# Redesigning a minibinder for an AsnC family protein

A phenylalanine on the target's C-terminal strand marked this site, which also took in part of a neighbouring helix and the aspartate just before it. The target was an AsnC family protein from Rhodobacterales, and the binder was an 88-residue minibinder. All structures and binding effects here were computed, not measured.

Target sequence: MTCVFIQIRCAPGKTYQVADALSLKEVHSEMYSTSGDFDLLLKIYVPEGKDVGRYINELIGPIEGIQRTLTTLTFSAF

Starting binder: SKVIEQMLDGKRFVFTLSDDGNTLTVTITDKDGTRTFVVDLIKAEKGDVLKIDDIKITILDVTKERVTLAVDFQDGNNEYRFILNFAR

In silico complex, binder last:
């Protein structure tokens, strides 16, 4: 499982509708309402062997009210 | 000797820190070919930003012993950020 964080900017007045749609997908481990440039923060786990970008697009692409996203992945090489 | 590789949306990203810790190579391979960017870290400072095509590289922290970078890639309304932590 690969852990990623997704920040979502919602259209004005659509944050609760987007949050409800995401909750019905039942794939996030955590979801938070945030302030600033984004409205929601999701923590999800992507199955090993899956393309992260495609997995996320399949998850959130059908959801109306999303204006933009920022998906963050972290790596270390020591 | 320090390599991070990640597939994202049909693209292969390879981030390589040179053995002396002074050069970061970013390689992006897709169905259309391979692009390579070389970032010189000798005079790099925290907060430095390099923009090339659809890629933005930001030095988040740099010391003698390690470097942390953000590599941002924009794909329409979806942005992806790789946070890379390398020991130098």

In the starting model, the binder's last strand paired with the target's strand from Thr69 to Ala77. Its first strand and the following loop lay against target Phe75, Val52 and Asp51. Each candidate made replacements in the current lead, initially this starting binder, and was compared with it.

## Candidate 1: Arg81Leu

Arg81Leu was predicted to diminish binding sharply. Binder Arg81 had packed on target Leu70 and Thr72 while pairing its backbone with Thr71 and Leu73. Shorter, branched leucine may have fitted that surface poorly, but the variant could not be placed reliably.

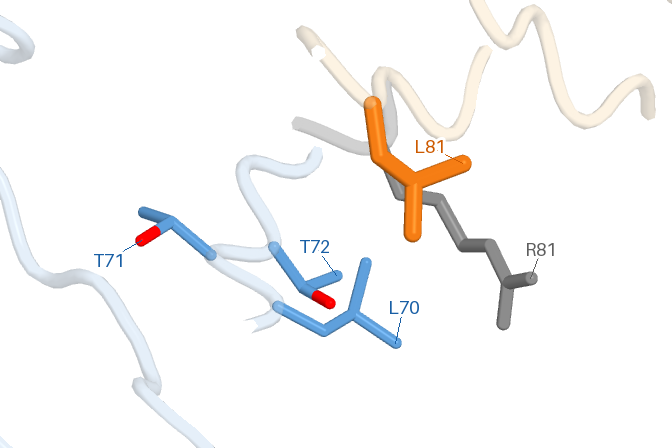
Arg81Leu overlaid on the earlier pose near target Leu70, Thr71 and Thr72, with the old side chain gray, the new one orange and target residues blue. The close-ups each come from a single predicted structure, whose polar contacts are dashed; the text goes by what most predictions agree on, which may be fewer bonds.

## Candidate 2: Phe82Tyr/Ile83Val/Phe86His

Predicted affinity fell steeply with Phe82Tyr/Ile83Val/Phe86His. The original residues had rested on target Phe75, Thr74 and Ala77, respectively. Added polarity and lost bulk could both have weakened that packing, though no dependable pose emerged and no single replacement could be blamed.

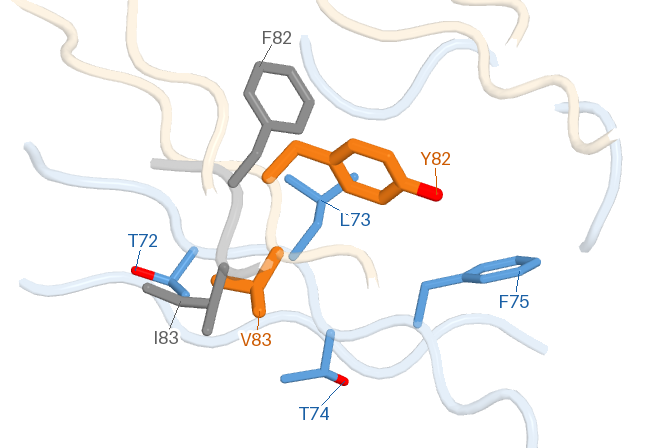
Ile83Val and Phe82Tyr beside target Thr72 through Phe75.

## Candidate 3: Gly10Lys

Gly10Lys was predicted to be neutral. Glycine's backbone hydrogen bond to target Asp51 gave way to lysine packing on target Arg54, and binder Leu8 reached target Gly53. The exchanges apparently balanced.

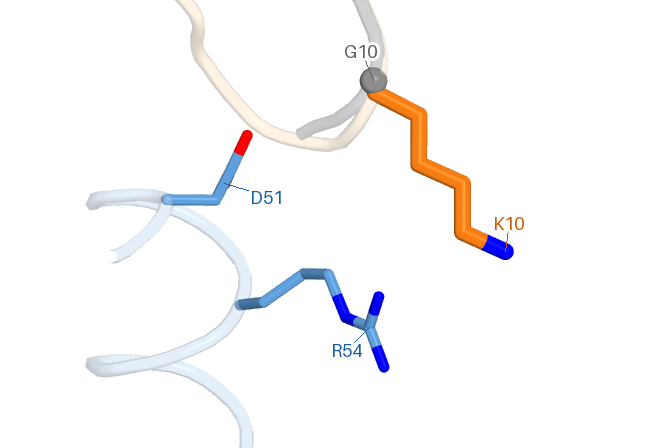
Gly10Lys with target Asp51 and Arg54.

## Candidate 4: Asn85Phe

Asn85Phe left predicted affinity about level. The phenylalanine kept the backbone pairing with target Phe75 and Ala77 and the packing on Ser76, but lost asparagine's side-chain hydrogen bond to the Phe75 backbone. Binder Lys2 also met target Ala77.

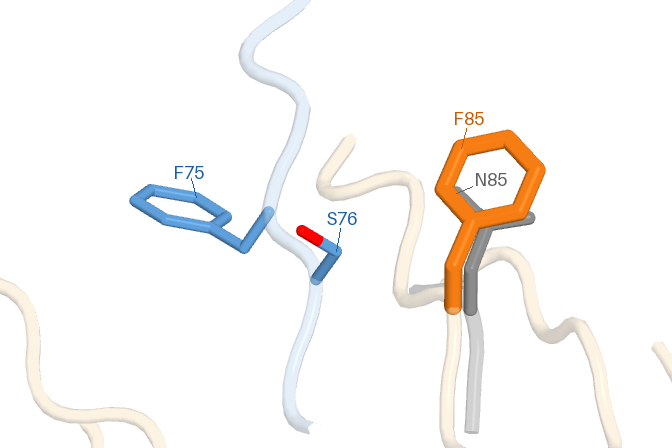
Asn85Phe next to target Phe75 and Ser76.

## Candidate 5: Tyr80Leu

Tyr80Leu ranked about the same as the current lead. Leucine still touched target Thr71 but no longer Gly53, which binder Leu8 covered instead. Binder Ile83 gained target Thr72, while binder Asn78 and Arg81 lost target Asn57 and Leu70, respectively. The aromatic ring seemed dispensable.

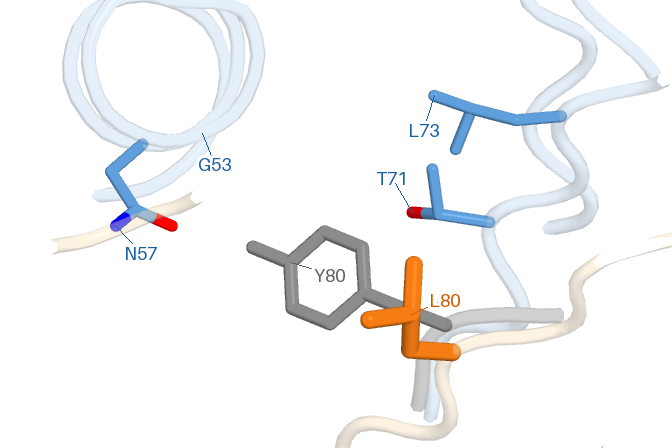
Tyr80Leu among target Gly53, Asn57, Thr71 and Leu73.

## Candidate 6: Asn85Met

Asn85Met was predicted to boost binding and became the current lead. Methionine preserved the strand pairing and packed on target Phe78 in place of Ser76, while binder Met7 engaged target Asp51 and Val52. Since phenylalanine had been neutral here, flexibility probably mattered along with hydrophobicity.

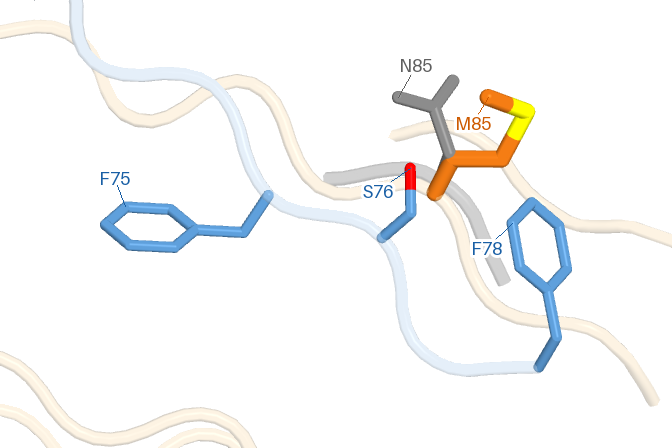
Asn85Met with target Phe75, Ser76 and Phe78.

## Candidate 7: Arg66Glu

The predicted effect of Arg66Glu was negative. Binder Arg66 had lain against target Phe78, whereas glutamate found no lasting partner. An aromatic ring generally suits a long cationic side chain better than a carboxylate, which may explain this. Binder Met7 also lost its contacts, although binder Phe82 gained target Leu73.

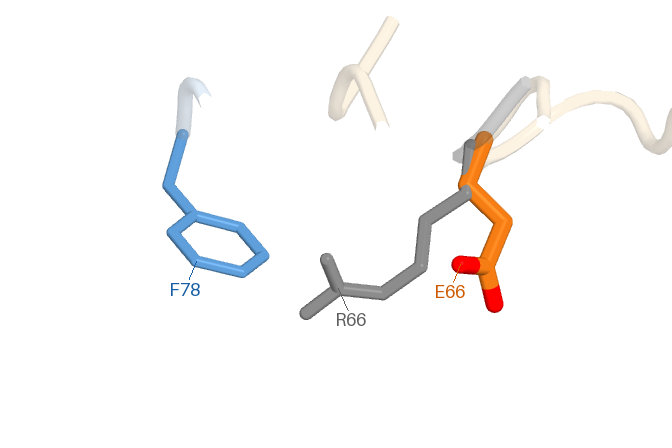
Arg66Glu near target Phe78.

## Candidate 8: Gly10Lys/Arg66Met/Glu79Thr

Gly10Lys/Arg66Met/Glu79Thr ranked far worse, and its placement was uncertain. Gly10Lys had been neutral in the starting binder, so suspicion fell on the other replacements. Binder Arg66 had contacted target Phe78, and binder Glu79 had packed on target Leu70 while pairing with Thr69 and Thr71.

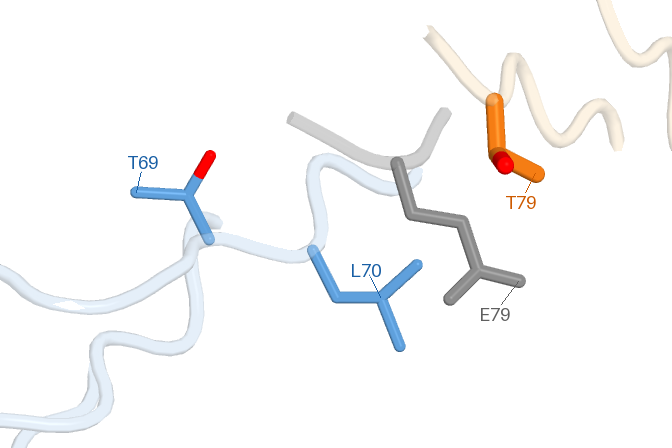
Glu79Thr superimposed on the earlier pose beside target Thr69 and Leu70.

## Candidate 9: Glu79Leu/Arg81Glu/Phe82Asn

Glu79Leu/Arg81Glu/Phe82Asn was predicted to be strongly deleterious. It altered side chains that had covered target Leu70, Thr72 and Phe75, and yielded no trustworthy complex. The result echoed the earlier loss of binder Arg81, although these effects could not be separated.

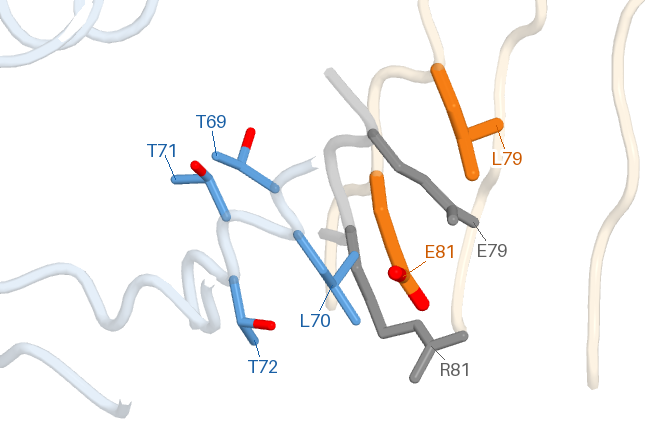
Arg81Glu and Glu79Leu laid onto the earlier pose along target Thr69 through Thr72.

## Candidate 10: Gln6Met/Met7Tyr/Asp9Arg

With Gln6Met/Met7Tyr/Asp9Arg, predicted affinity dropped a long way. Binder Met6 kept target Phe75 but lost Leu73, Tyr7 added target Gly49, and Arg9 retained the backbone bond to target Asp51. Binder Phe82 picked up target Val52 and Leu73, while binder Leu8 lost Val52 and Arg81 lost target Thr72. This reshuffling did not clearly explain so large a fall.

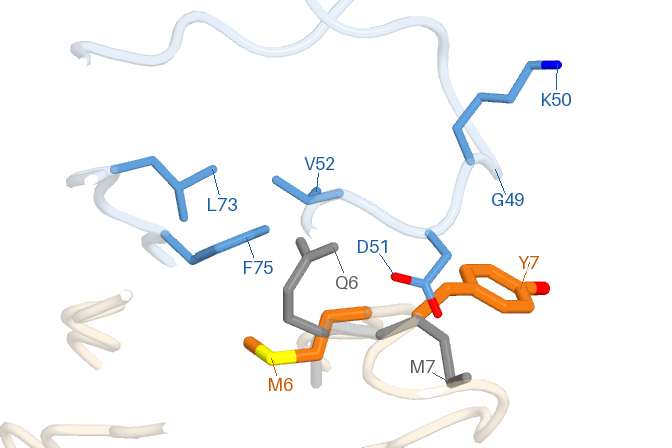
Met7Tyr and Gln6Met with target Gly49 through Val52, Leu73 and Phe75.

## Candidate 11: Ala87Pro

Ala87Pro was predicted to diminish binding severely. Binder Ala87 had paired with the backbone of target Ala77 and touched Phe78. Proline lacks an amide hydrogen and probably disrupted that pairing, though the variant's pose was too uncertain to show it.

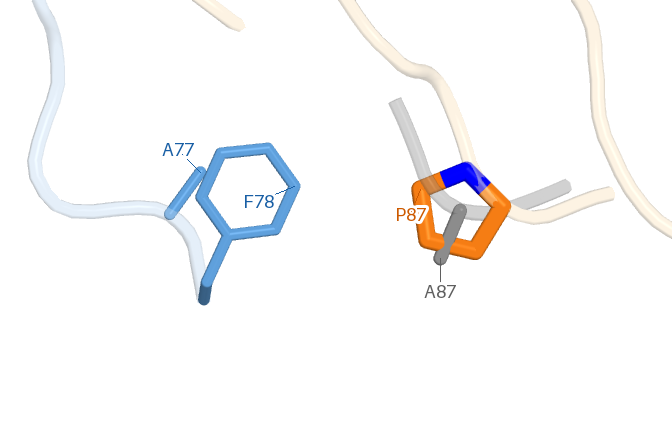
Ala87Pro beside target Ala77 and Phe78.

## Candidate 12: Leu8Ile/Leu84Phe/Phe86Asn

The predicted effect of Leu8Ile/Leu84Phe/Phe86Asn was strongly negative. The original residues had packed on target Val52, Phe75 and Ala77, respectively. Altered branching, extra bulk or a lost ring could each have spoiled the fit, and no credible pose was available to distinguish them.

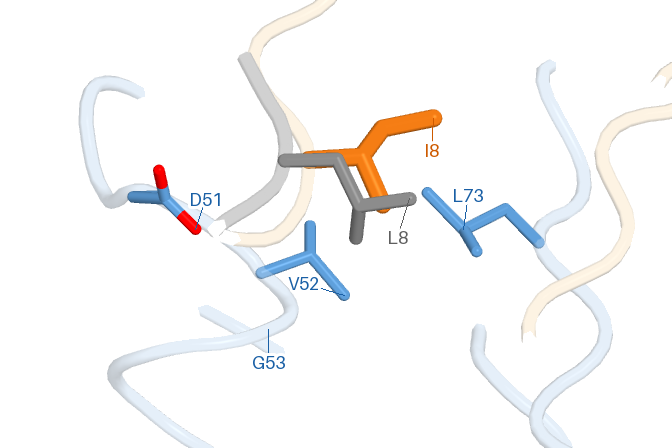
Leu8Ile near target Asp51, Val52, Gly53 and Leu73.

## Candidate 13: Asp9Leu

Predicted affinity rose with Asp9Leu, which became the current lead. Leucine kept the backbone bond to target Asp51 and added packing on Gly53. It also removed a negative charge that had sat near Asp51 in the starting model. Together these plausibly outweighed the loss of binder Met7's contacts.

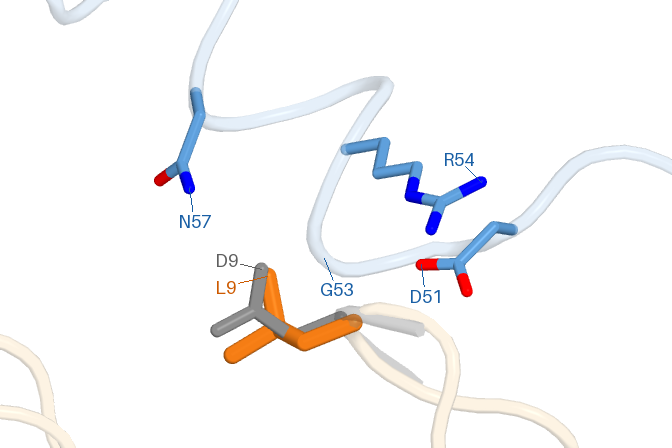
Asp9Leu with target Asp51, Gly53, Arg54 and Asn57.

## Candidate 14: Glu5Ser/Ile52Asp/Phe73Tyr

Glu5Ser/Ile52Asp/Phe73Tyr was predicted to be beneficial and was carried forward. None of these binder positions touched the target consistently, before or after, but binder Met7 regained target Asp51 and Val52. The effect was presumably indirect and could not be credited to any one replacement.

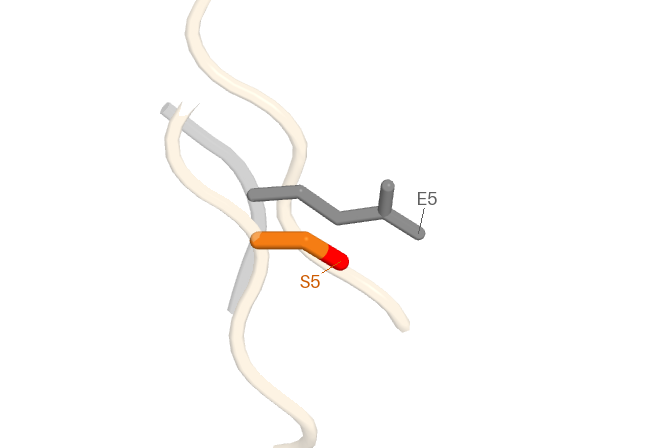
Glu5Ser, with no target residue near enough to draw.

## Candidate 15: Ile83Phe

Ile83Phe ranked much worse. Isoleucine had packed on target Thr74 and paired with Leu73 and Phe75, whereas phenylalanine only grazed the latter two. Binder Lys2 and Ile4 lost target Ala77, and binder Met7 lost its bond to target Val52. The larger ring may have pushed the strands apart.

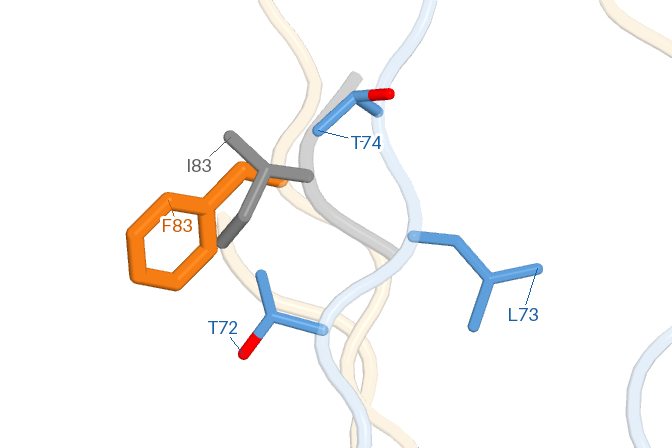
Ile83Phe opposite target Thr72, Leu73 and Thr74.

## Candidate 16: Met7Lys

The predicted effect of Met7Lys was negligible. Like methionine, lysine packed on target Asp51 and paired with the Val52 backbone. Its positive charge brought no evident benefit beside the aspartate.

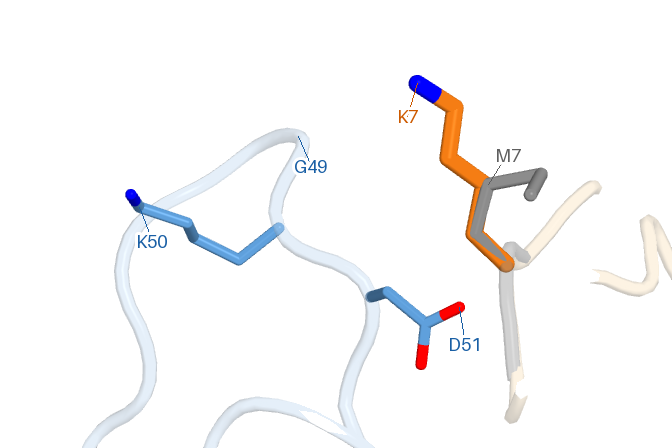
Met7Lys by target Gly49, Lys50 and Asp51.

## Candidate 17: Leu9Ile

Leu9Ile was predicted to be neutral, so the current lead stayed. Isoleucine reproduced leucine's backbone bond to target Asp51 and its packing on Gly53, suggesting that branching mattered little here.

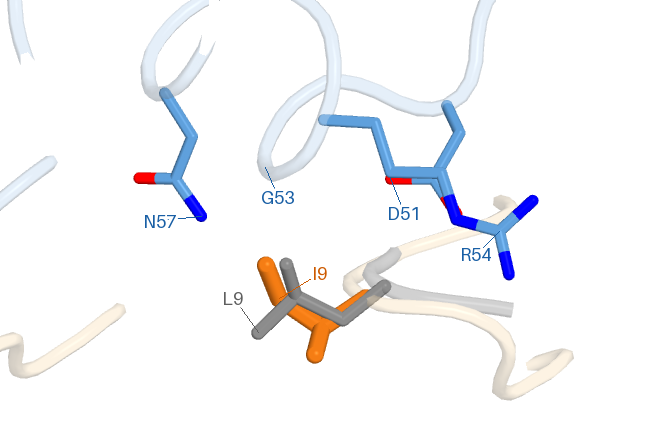
Leu9Ile with target Asp51, Gly53, Arg54 and Asn57.

## The final design and what the predictions favored

The best design was candidate 14, carrying Glu5Ser/Asp9Leu/Ile52Asp/Phe73Tyr/Asn85Met. It ranked far better than the starting binder, with a confidently modelled interface.

Final binder: SKVISQMLLGKRFVFTLSDDGNTLTVTITDKDGTRTFVVDLIKAEKGDVLKDDDIKITILDVTKERVTLAVDYQDGNNEYRFILMFAR

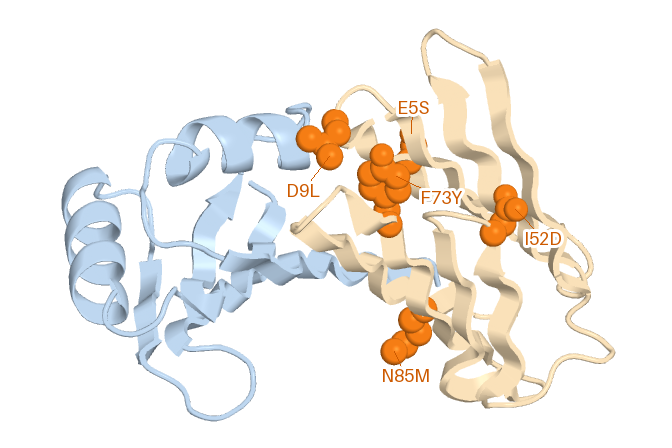
The final complex, with the target pale blue, the binder pale orange and side chains that differ from the start shown as orange spheres.

The predictions favored an unbroken strand pairing with target Thr69 through Ala77, made by binder positions 77, 79, 81, 83, 85 and 87. Along it, they preferred long Arg81 over target Leu70 and Thr72, compact Ile83 against Thr74, and a backbone amide hydrogen at 87. Flexible methionine suited position 85, although it finally rested on target Ser76 rather than Phe78, so its exact partner was uncertain.

Binder Ile4, Gln6, Phe82 and Leu84 surrounded target Phe75, with binder Leu8 on target Val52 and Phe86 on Ala77. Keeping this mostly hydrophobic layer looked prudent, though the evidence came only from combined replacements. Near target Asp51 and Gly53, the models favored leucine or isoleucine over aspartate at binder position 9, and at target Phe78 they favored arginine over glutamate at binder position 66.

Binder positions 7, 10 and 80 tolerated the single replacements tried. The predictions argued against leucine at 81, an aromatic ring at 83, proline at 87, and an acidic side chain at 9 or 66.